Editing a minibinder against a Planktothrix restriction endonuclease subunit S

The target, subunit S or possibly one domain of it: MSIPPEIEALIEQINRELDEIEELATEGLTIANRFLVLFENNPIFLQISYFFNSVLLYVDKARRDTQNAREQLSQDISPLIISVVIQEVGEYLSTLKGEVSEAKSRTLTYRNRLENLQ

The 67-residue starting binder: MTKEEIRNMTPEEIFEAVRSHLSPEQLELFDYIFPDEDGREAFRFERRFAGDAFVSVVAEILRRARQ

Predicted complex (target, then binder):
């Protein structure tokens, strides 16, 4: 079966935000690593670097979870249950999008705070 | 503090333990980046998604802070 357009749109929104998070976290990590060199491995900048690394791990996990949801809908699904499966996948992806949006907000906040120290 | 002790702490307890080991200058910077509830949420996020690697980093931070 083909994936419903509203599910495709949700997947695209999630993937777009994950790309943004990855960019923000990579920028934050670059700044934090420079500060680690400048401040002789000050433990506060180690903590900040680790936060952004944790965010990047989350991005990888969320990308895989999104792809698994797409693959679930690409299988042959009984006509008797297809509407229930689509609804369950849609609800799962909506929940995931909320988590991704929260992670983006946190990552942006901490990248901006770190950037302002420069 | 040992990794085993850290492993048995909540993210909130870890957050306070890190803060309590910082010098006044370090603490001012820490609180700017990780203020109050926002900072606790960051530690909850890190514990959830990095698990034991997070414990190891905390142990190293606490070791360095005791300078």
């Amino acid at each position: 079966m083909s994936i419903p357009p509203e599910i495709e749109a949700l997947i695209e929104q999630i993937n777009r935000e994950l790309d943004e998070i990855e960019e923000l976290a990579t920028e934050g990590l670059t700044i934090a690593n420079r500060f680690l060199v400048l401040f002789e491995n000050n433990p506060i900048f180690l903590q900040i670097s680790y936060f952004f690394n944790s965010v990047l791990l989350y991005v990888d996990k969320a990308r895989r979870d999104t792809q698994n949801a797409r693959e679930q809908l690409s299988q042959d699904i009984s006509p008797l249950i297809i509407s229930v499966v689509i609804q369950e996948v849609g609800e799962y992806l909506s929940t995931l999008k909320g988590e991704v949006s929260e992670a983006k907000s946190r990552t942006l906040t901490y990248r901006n705070r770190l950037e302002n120290l420069q | 503090m040992t990794k085993e002790e850290i492993r048995n702490m909540t993210p909130e307890e870890i957050f306070e333990a890190v803060r309590s080991h910082l010098s006044p200058e370090q603490l001012e910077l820490f609180d700017y980046i990780f203020p109050d509830e926002d900072g606790r949420e960051a530690f909850r996020f890190e514990r959830r998604f990095a698990g034991d690697a997070f414990v190891s980093v905390v142990a190293e931070i606490l070791r360095r802070a005791r300078q």

The site is mostly helical and spans two stretches of the target, N41 to Y58 and R106 to L117. All structures and binding outcomes here come from prediction, with nothing measured. Each round edits the baseline, meaning the best design so far.

Q: Binder E41, in helix 4, lies against target R106 and forms a salt bridge with it. What does E41->D do?

A: The edit is predicted to be harmless, with no real gain, and the baseline stays. Aspartate keeps the salt bridge, which probably makes the shorter reach tolerable.

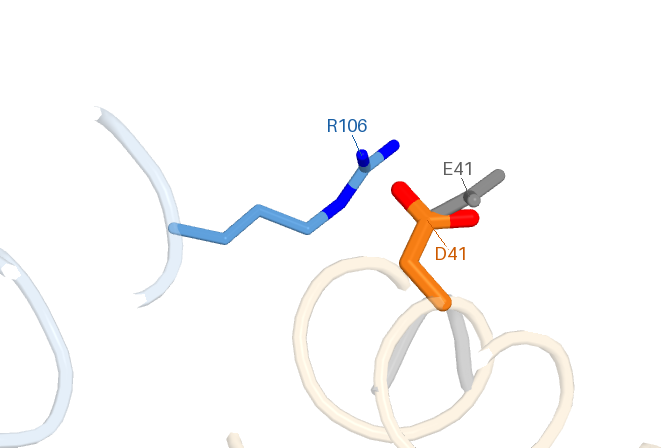
E41->D beside target R106, with the old side chain in gray, the new one in orange and target residues in blue. These views use one predicted model apiece and draw its polar contacts as dashes; the text follows the consensus of the predictions, so the two can differ.

Q: Binder I33, in helix 3, touches target I48, R113, L114 and L117, and its backbone hydrogen-bonds to R113. How does I33->A fare?

A: It is predicted to be harmful and is dropped. Only the backbone hydrogen bond survives, suggesting that a methyl group cannot cover this largely hydrophobic patch.

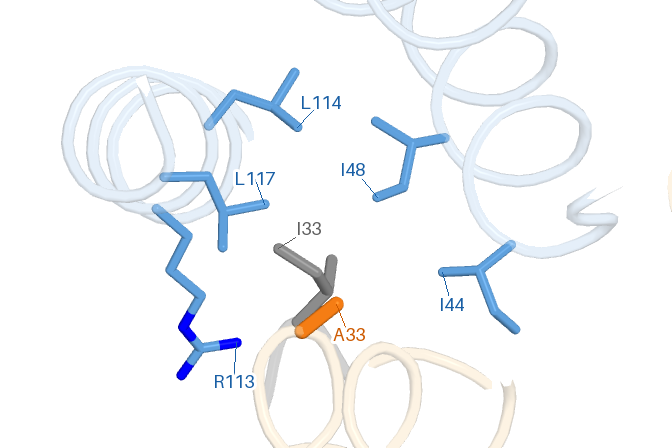
I33->A with target I48, R113, L114 and L117.

Q: Binder F45, in helix 4, rests on target S54, V55 and Y58. What follows from F45->T?

A: The change is predicted to be harmful, so F45 stays. Threonine only grazes target F51, E102 and R106, and binder I33 loses contacts too. The broad ring probably supplies packing that a small polar residue cannot.

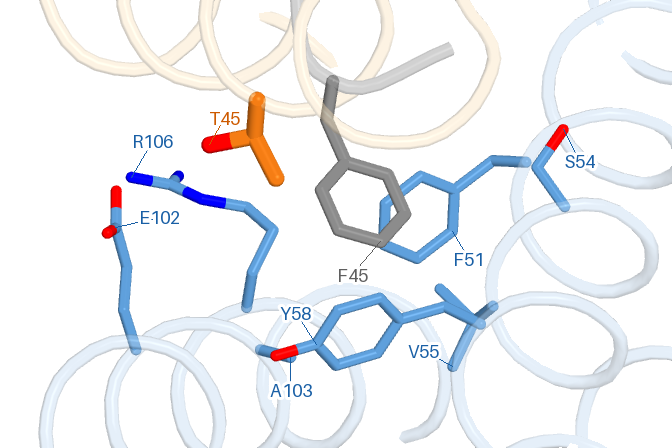
F45->T with target F51, S54, V55 and Y58.

Q: Binder Y32, in helix 3, leans on target R113 and L117. What about Y32->R?

A: This is predicted to be helpful and becomes the baseline. Arginine still touches L117 and hydrogen-bonds to the backbone of target N116. That bond may explain the gain, though contacts also shift along binder helix 4.

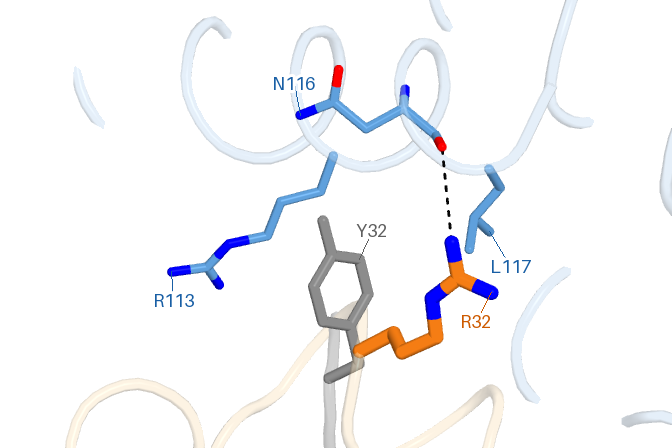
Y32->R with target R113, N116 and L117.

Q: Binder R64, in helix 5, now lies against target L46. How does R64->A turn out?

A: It is predicted to be harmful and is set aside. Alanine merely brushes target N41, P43 and L46, while binder E46 loses a hydrogen bond to target Y110. In this background, the long side chain may help seat the binder.

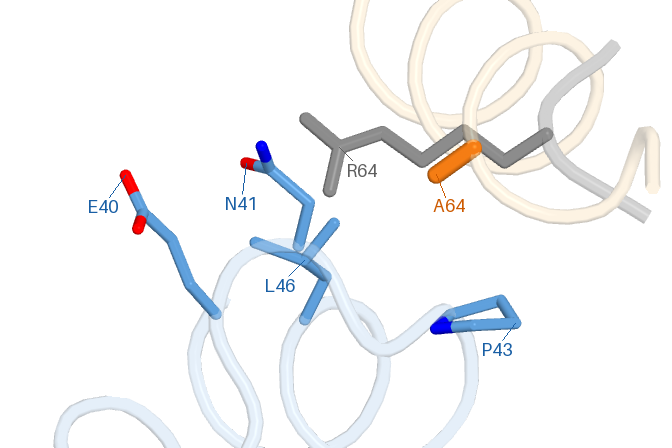
R64->A with target N41, P43 and L46.

Q: Binder I33 currently meets target I44, I48, R113, L114 and L117. What does I33->L do?

A: Here leucine is predicted to be harmful, and I33 remains. It keeps the backbone bond to R113 and most of the packing, trading target L114 for target F45. Such similar contacts do not explain the setback.

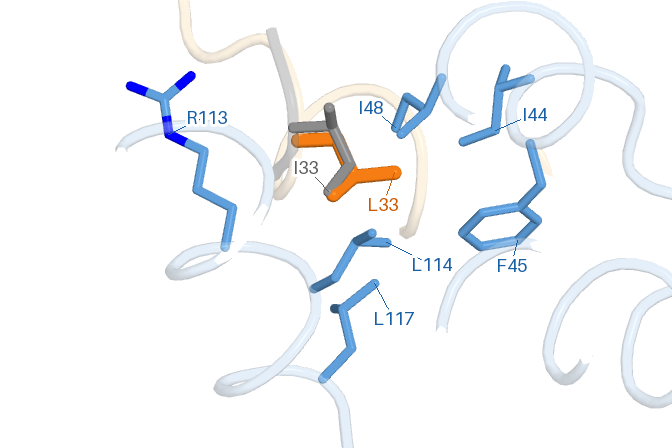
I33->L with target I44, F45, I48, L114 and L117.

Q: Binder E46, in helix 4, hydrogen-bonds to target Q47 and Y110 and touches F51. What happens with E46->F?

A: The edit is predicted to be very harmful and is discarded. The ring touches the same residues but makes neither hydrogen bond. Despite its aromatic neighbours, this position seems to need a polar tip.

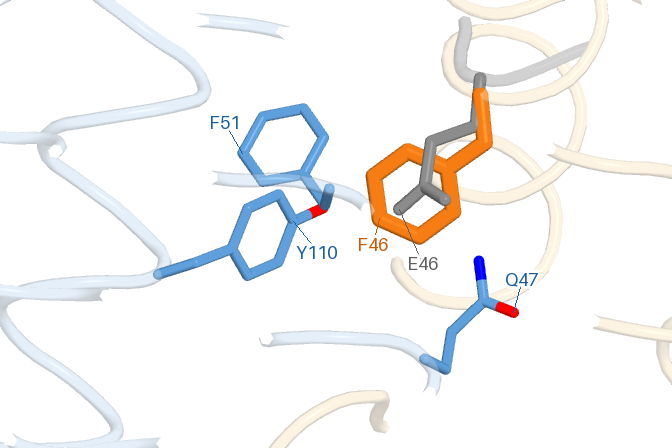
E46->F with target Q47, F51 and Y110.

Q: Binder I33 still sits among target I44, I48, R113, L114 and L117. How does I33->V compare?

A: Valine is predicted to be very harmful, leaving the baseline unchanged. It keeps the backbone bond and touches target I48 and Y110, but loses I44, L114 and L117. Short reach probably contributes, although it cannot explain why the even smaller alanine costs less.

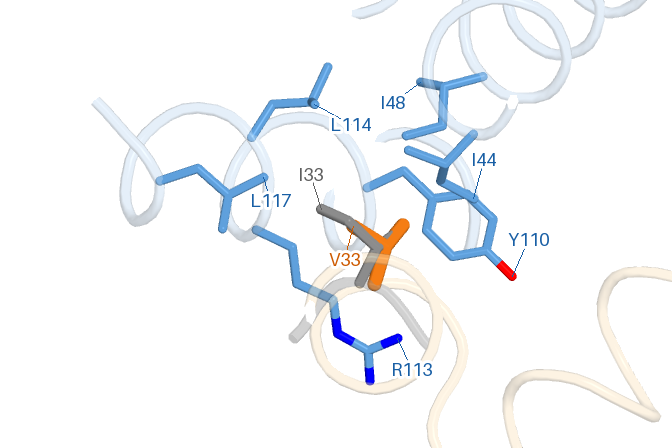
I33->V with target I44, I48, Y110, L114 and L117.

Q: Binder I61, in helix 5, contacts target P43 and Q47. What comes of I61->V?

A: This is predicted to be helpful and is carried forward. Valine keeps only P43, but binder E60 gains contact with target L46, and binder R64 with P43. The smaller side chain may let the helix settle against the target.

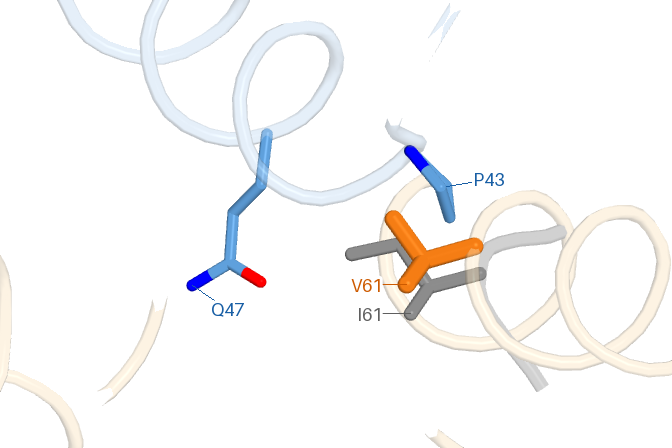
I61->V with target P43 and Q47.

Q: Binder P35, in a loop, touches target R113. Binder F45 now meets target F51, E102 and R106, binder F49 covers target F51, S54, V55 and Y58, and binder A53 has no stable contact. What does P35->M/F45->P/F49->L/A53->L do?

A: The set is predicted to be very harmful and is dropped. The binder cannot be placed reliably, so its contacts are unknown. Proline could disrupt helix 4, but no edit can be singled out.

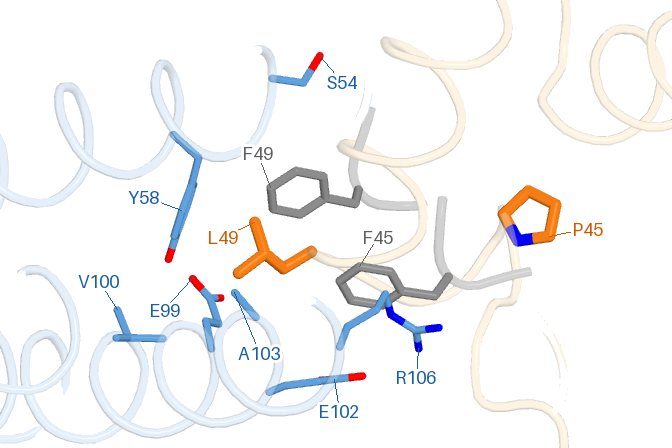
F49->L and F45->P with target S54, Y58, E102 and R106.

Q: Binder D38, in helix 4, forms salt bridges with target R106 and R113. What is the effect of D38->R?

A: Reversing the charge is predicted to be harmful, so D38 stays. The salt bridges vanish and the new arginine sits near R113, where like charges probably repel.

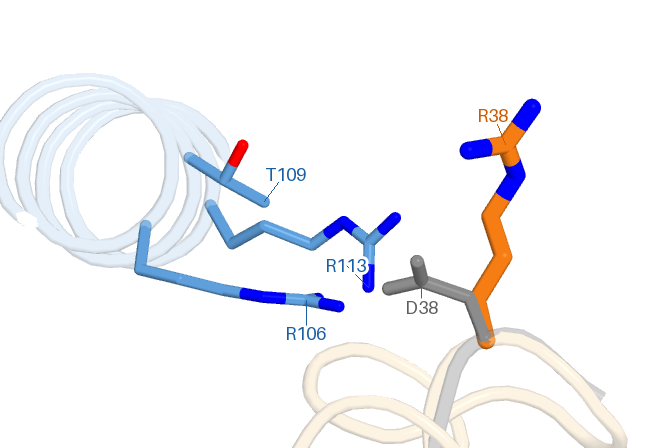
D38->R with target R106, T109 and R113.

Q: Binder Q26 touches target N42, binder F43 target Q47, binder V57 target Q47 and Y50, and binder E60 target L46. How does Q26->H/F43->Q/V57->L/E60->F fare?

A: Together these are predicted to be very harmful, and none is kept. No dependable binding arrangement emerges. Extra bulk on helix 5 might crowd the target, but the edits' effects cannot be separated.

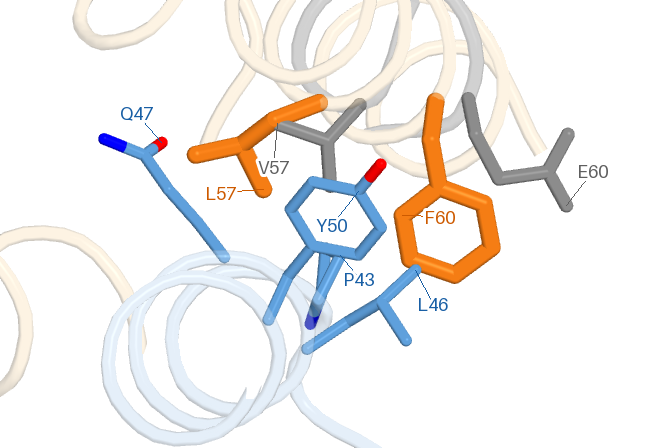
V57->L and E60->F with target P43, L46, Q47 and Y50, the variant overlaid on the earlier design's pose.

Q: Binder E46 now lies on target F51 and Y110 and hydrogen-bonds to Y110. What does E46->Q bring?

A: Glutamine is predicted to be helpful and joins the baseline. It hydrogen-bonds to target Q47 and the backbone of F51, and touches F51 and S54. An amide can donate as well as accept hydrogen bonds, which may suit this spot better than a carboxylate or phenyl ring.

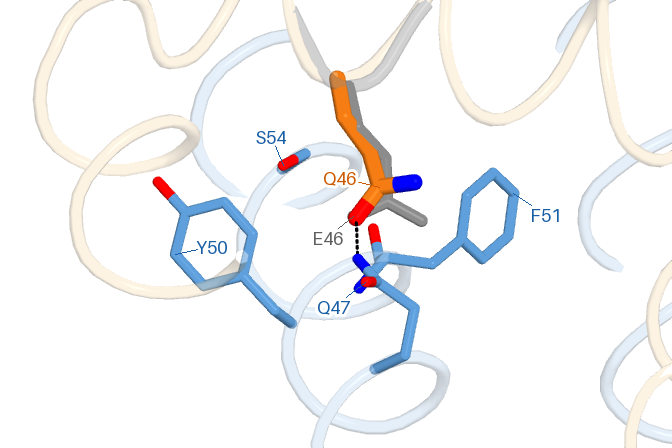
E46->Q with target Q47, Y50, F51 and S54, the old binder overlaid on the new pose.

Q: Binder V57, in helix 5, rests against target Y50. What about V57->S?

A: It is predicted to be harmless but no improvement, so the baseline keeps valine. Serine also touches Y50, suggesting that a small side chain is enough.

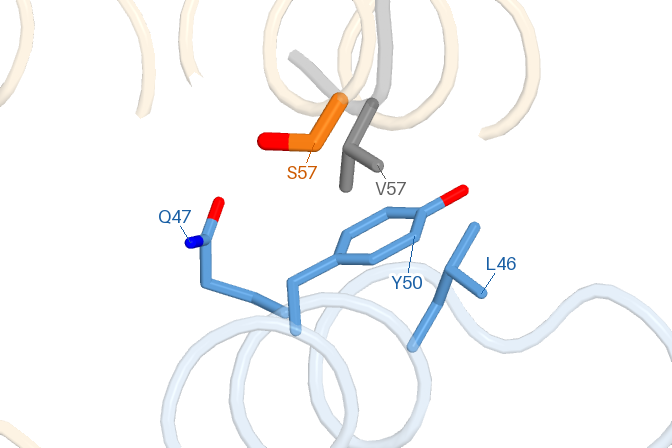
V57->S with target L46, Q47 and Y50.

Q: Binder R64 now hydrogen-bonds to the backbone of target E40 and touches N41, P43 and L46. What does R64->A do on this baseline?

A: Once more it is predicted to be harmful and is not adopted. Alanine retains N41 and P43 but gives up L46 and the hydrogen bond, losses that may matter in this setting.

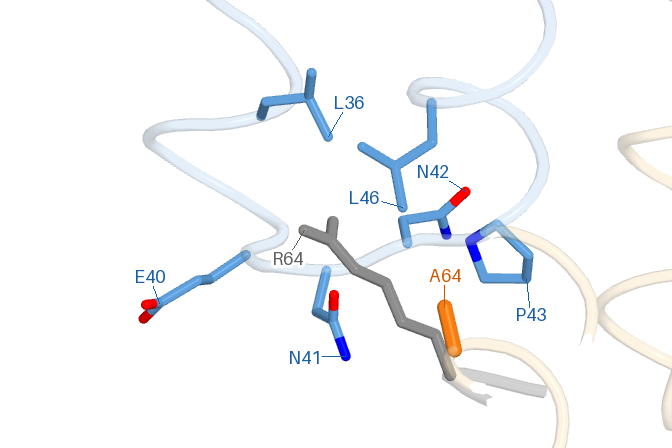
R64->A with target E40, N41, P43 and L46.

Q: Binder I33 touches target I48, Y110 and L117, with its backbone bonded to R113, and binder F49 meets target Y58 and K61. Binder V57 and R64 sit as just described. What does I33->L/F49->V/V57->S/R64->A do?

A: The combination is predicted to be helpful and becomes the baseline. L33 keeps its backbone bond and spans target I44, I48, R113, L114 and L117. V49 meets target L57 and Y58, S57 stays on Y50, and A64 touches N41 and P43.

On their own, I33->L and R64->A are predicted to be harmful and V57->S harmless, while F49->V is never tried alone. No single edit earns the credit. The side chains may fit together in a way that single edits do not reveal.

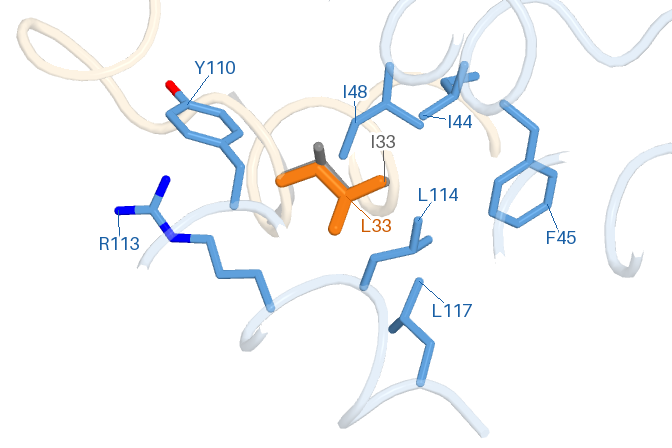
I33->L with target I44, I48, R113, L114 and L117.

The best design overall carries Y32->R/I33->L/E46->Q/F49->V/V57->S/I61->V/R64->A. It is predicted to be far better than the start, with a confidently modelled interface.

Its sequence: MTKEEIRNMTPEEIFEAVRSHLSPEQLELFDRLFPDEDGREAFRFQRRVAGDAFVSSVAEVLRAARQ

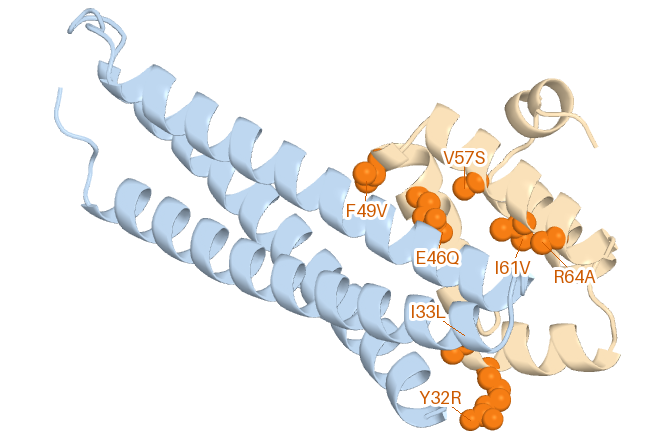
The whole final complex, with the target pale blue, the binder pale orange and side chains that differ from the start as orange spheres.

The predictions favor hydrophobic cover for target I44, I48, L114 and L117, supplied by binder L29, F30, L33 and F34. Position 33 does best with isoleucine or leucine, depending on the background. In helix 4, they favor an acid at 38 facing target R113, a large ring at 45 over target F51, V55 and Y58, and a neutral amide at 46 that bonds to target Q47 and the nearby backbone.

Along helix 5, modest side chains suit target P43 and Y50, with valine favored at binder 61 and serine tolerated at 57. Arginine is favored over tyrosine at binder 32, although it makes no steady contact in the final complex. The predictions argue against alanine or valine at binder 33, positive charge at 38, threonine at 45 and phenylalanine at 46. Alanine at 64 is favored only in combination, so an edit that loses alone can still belong in a better design.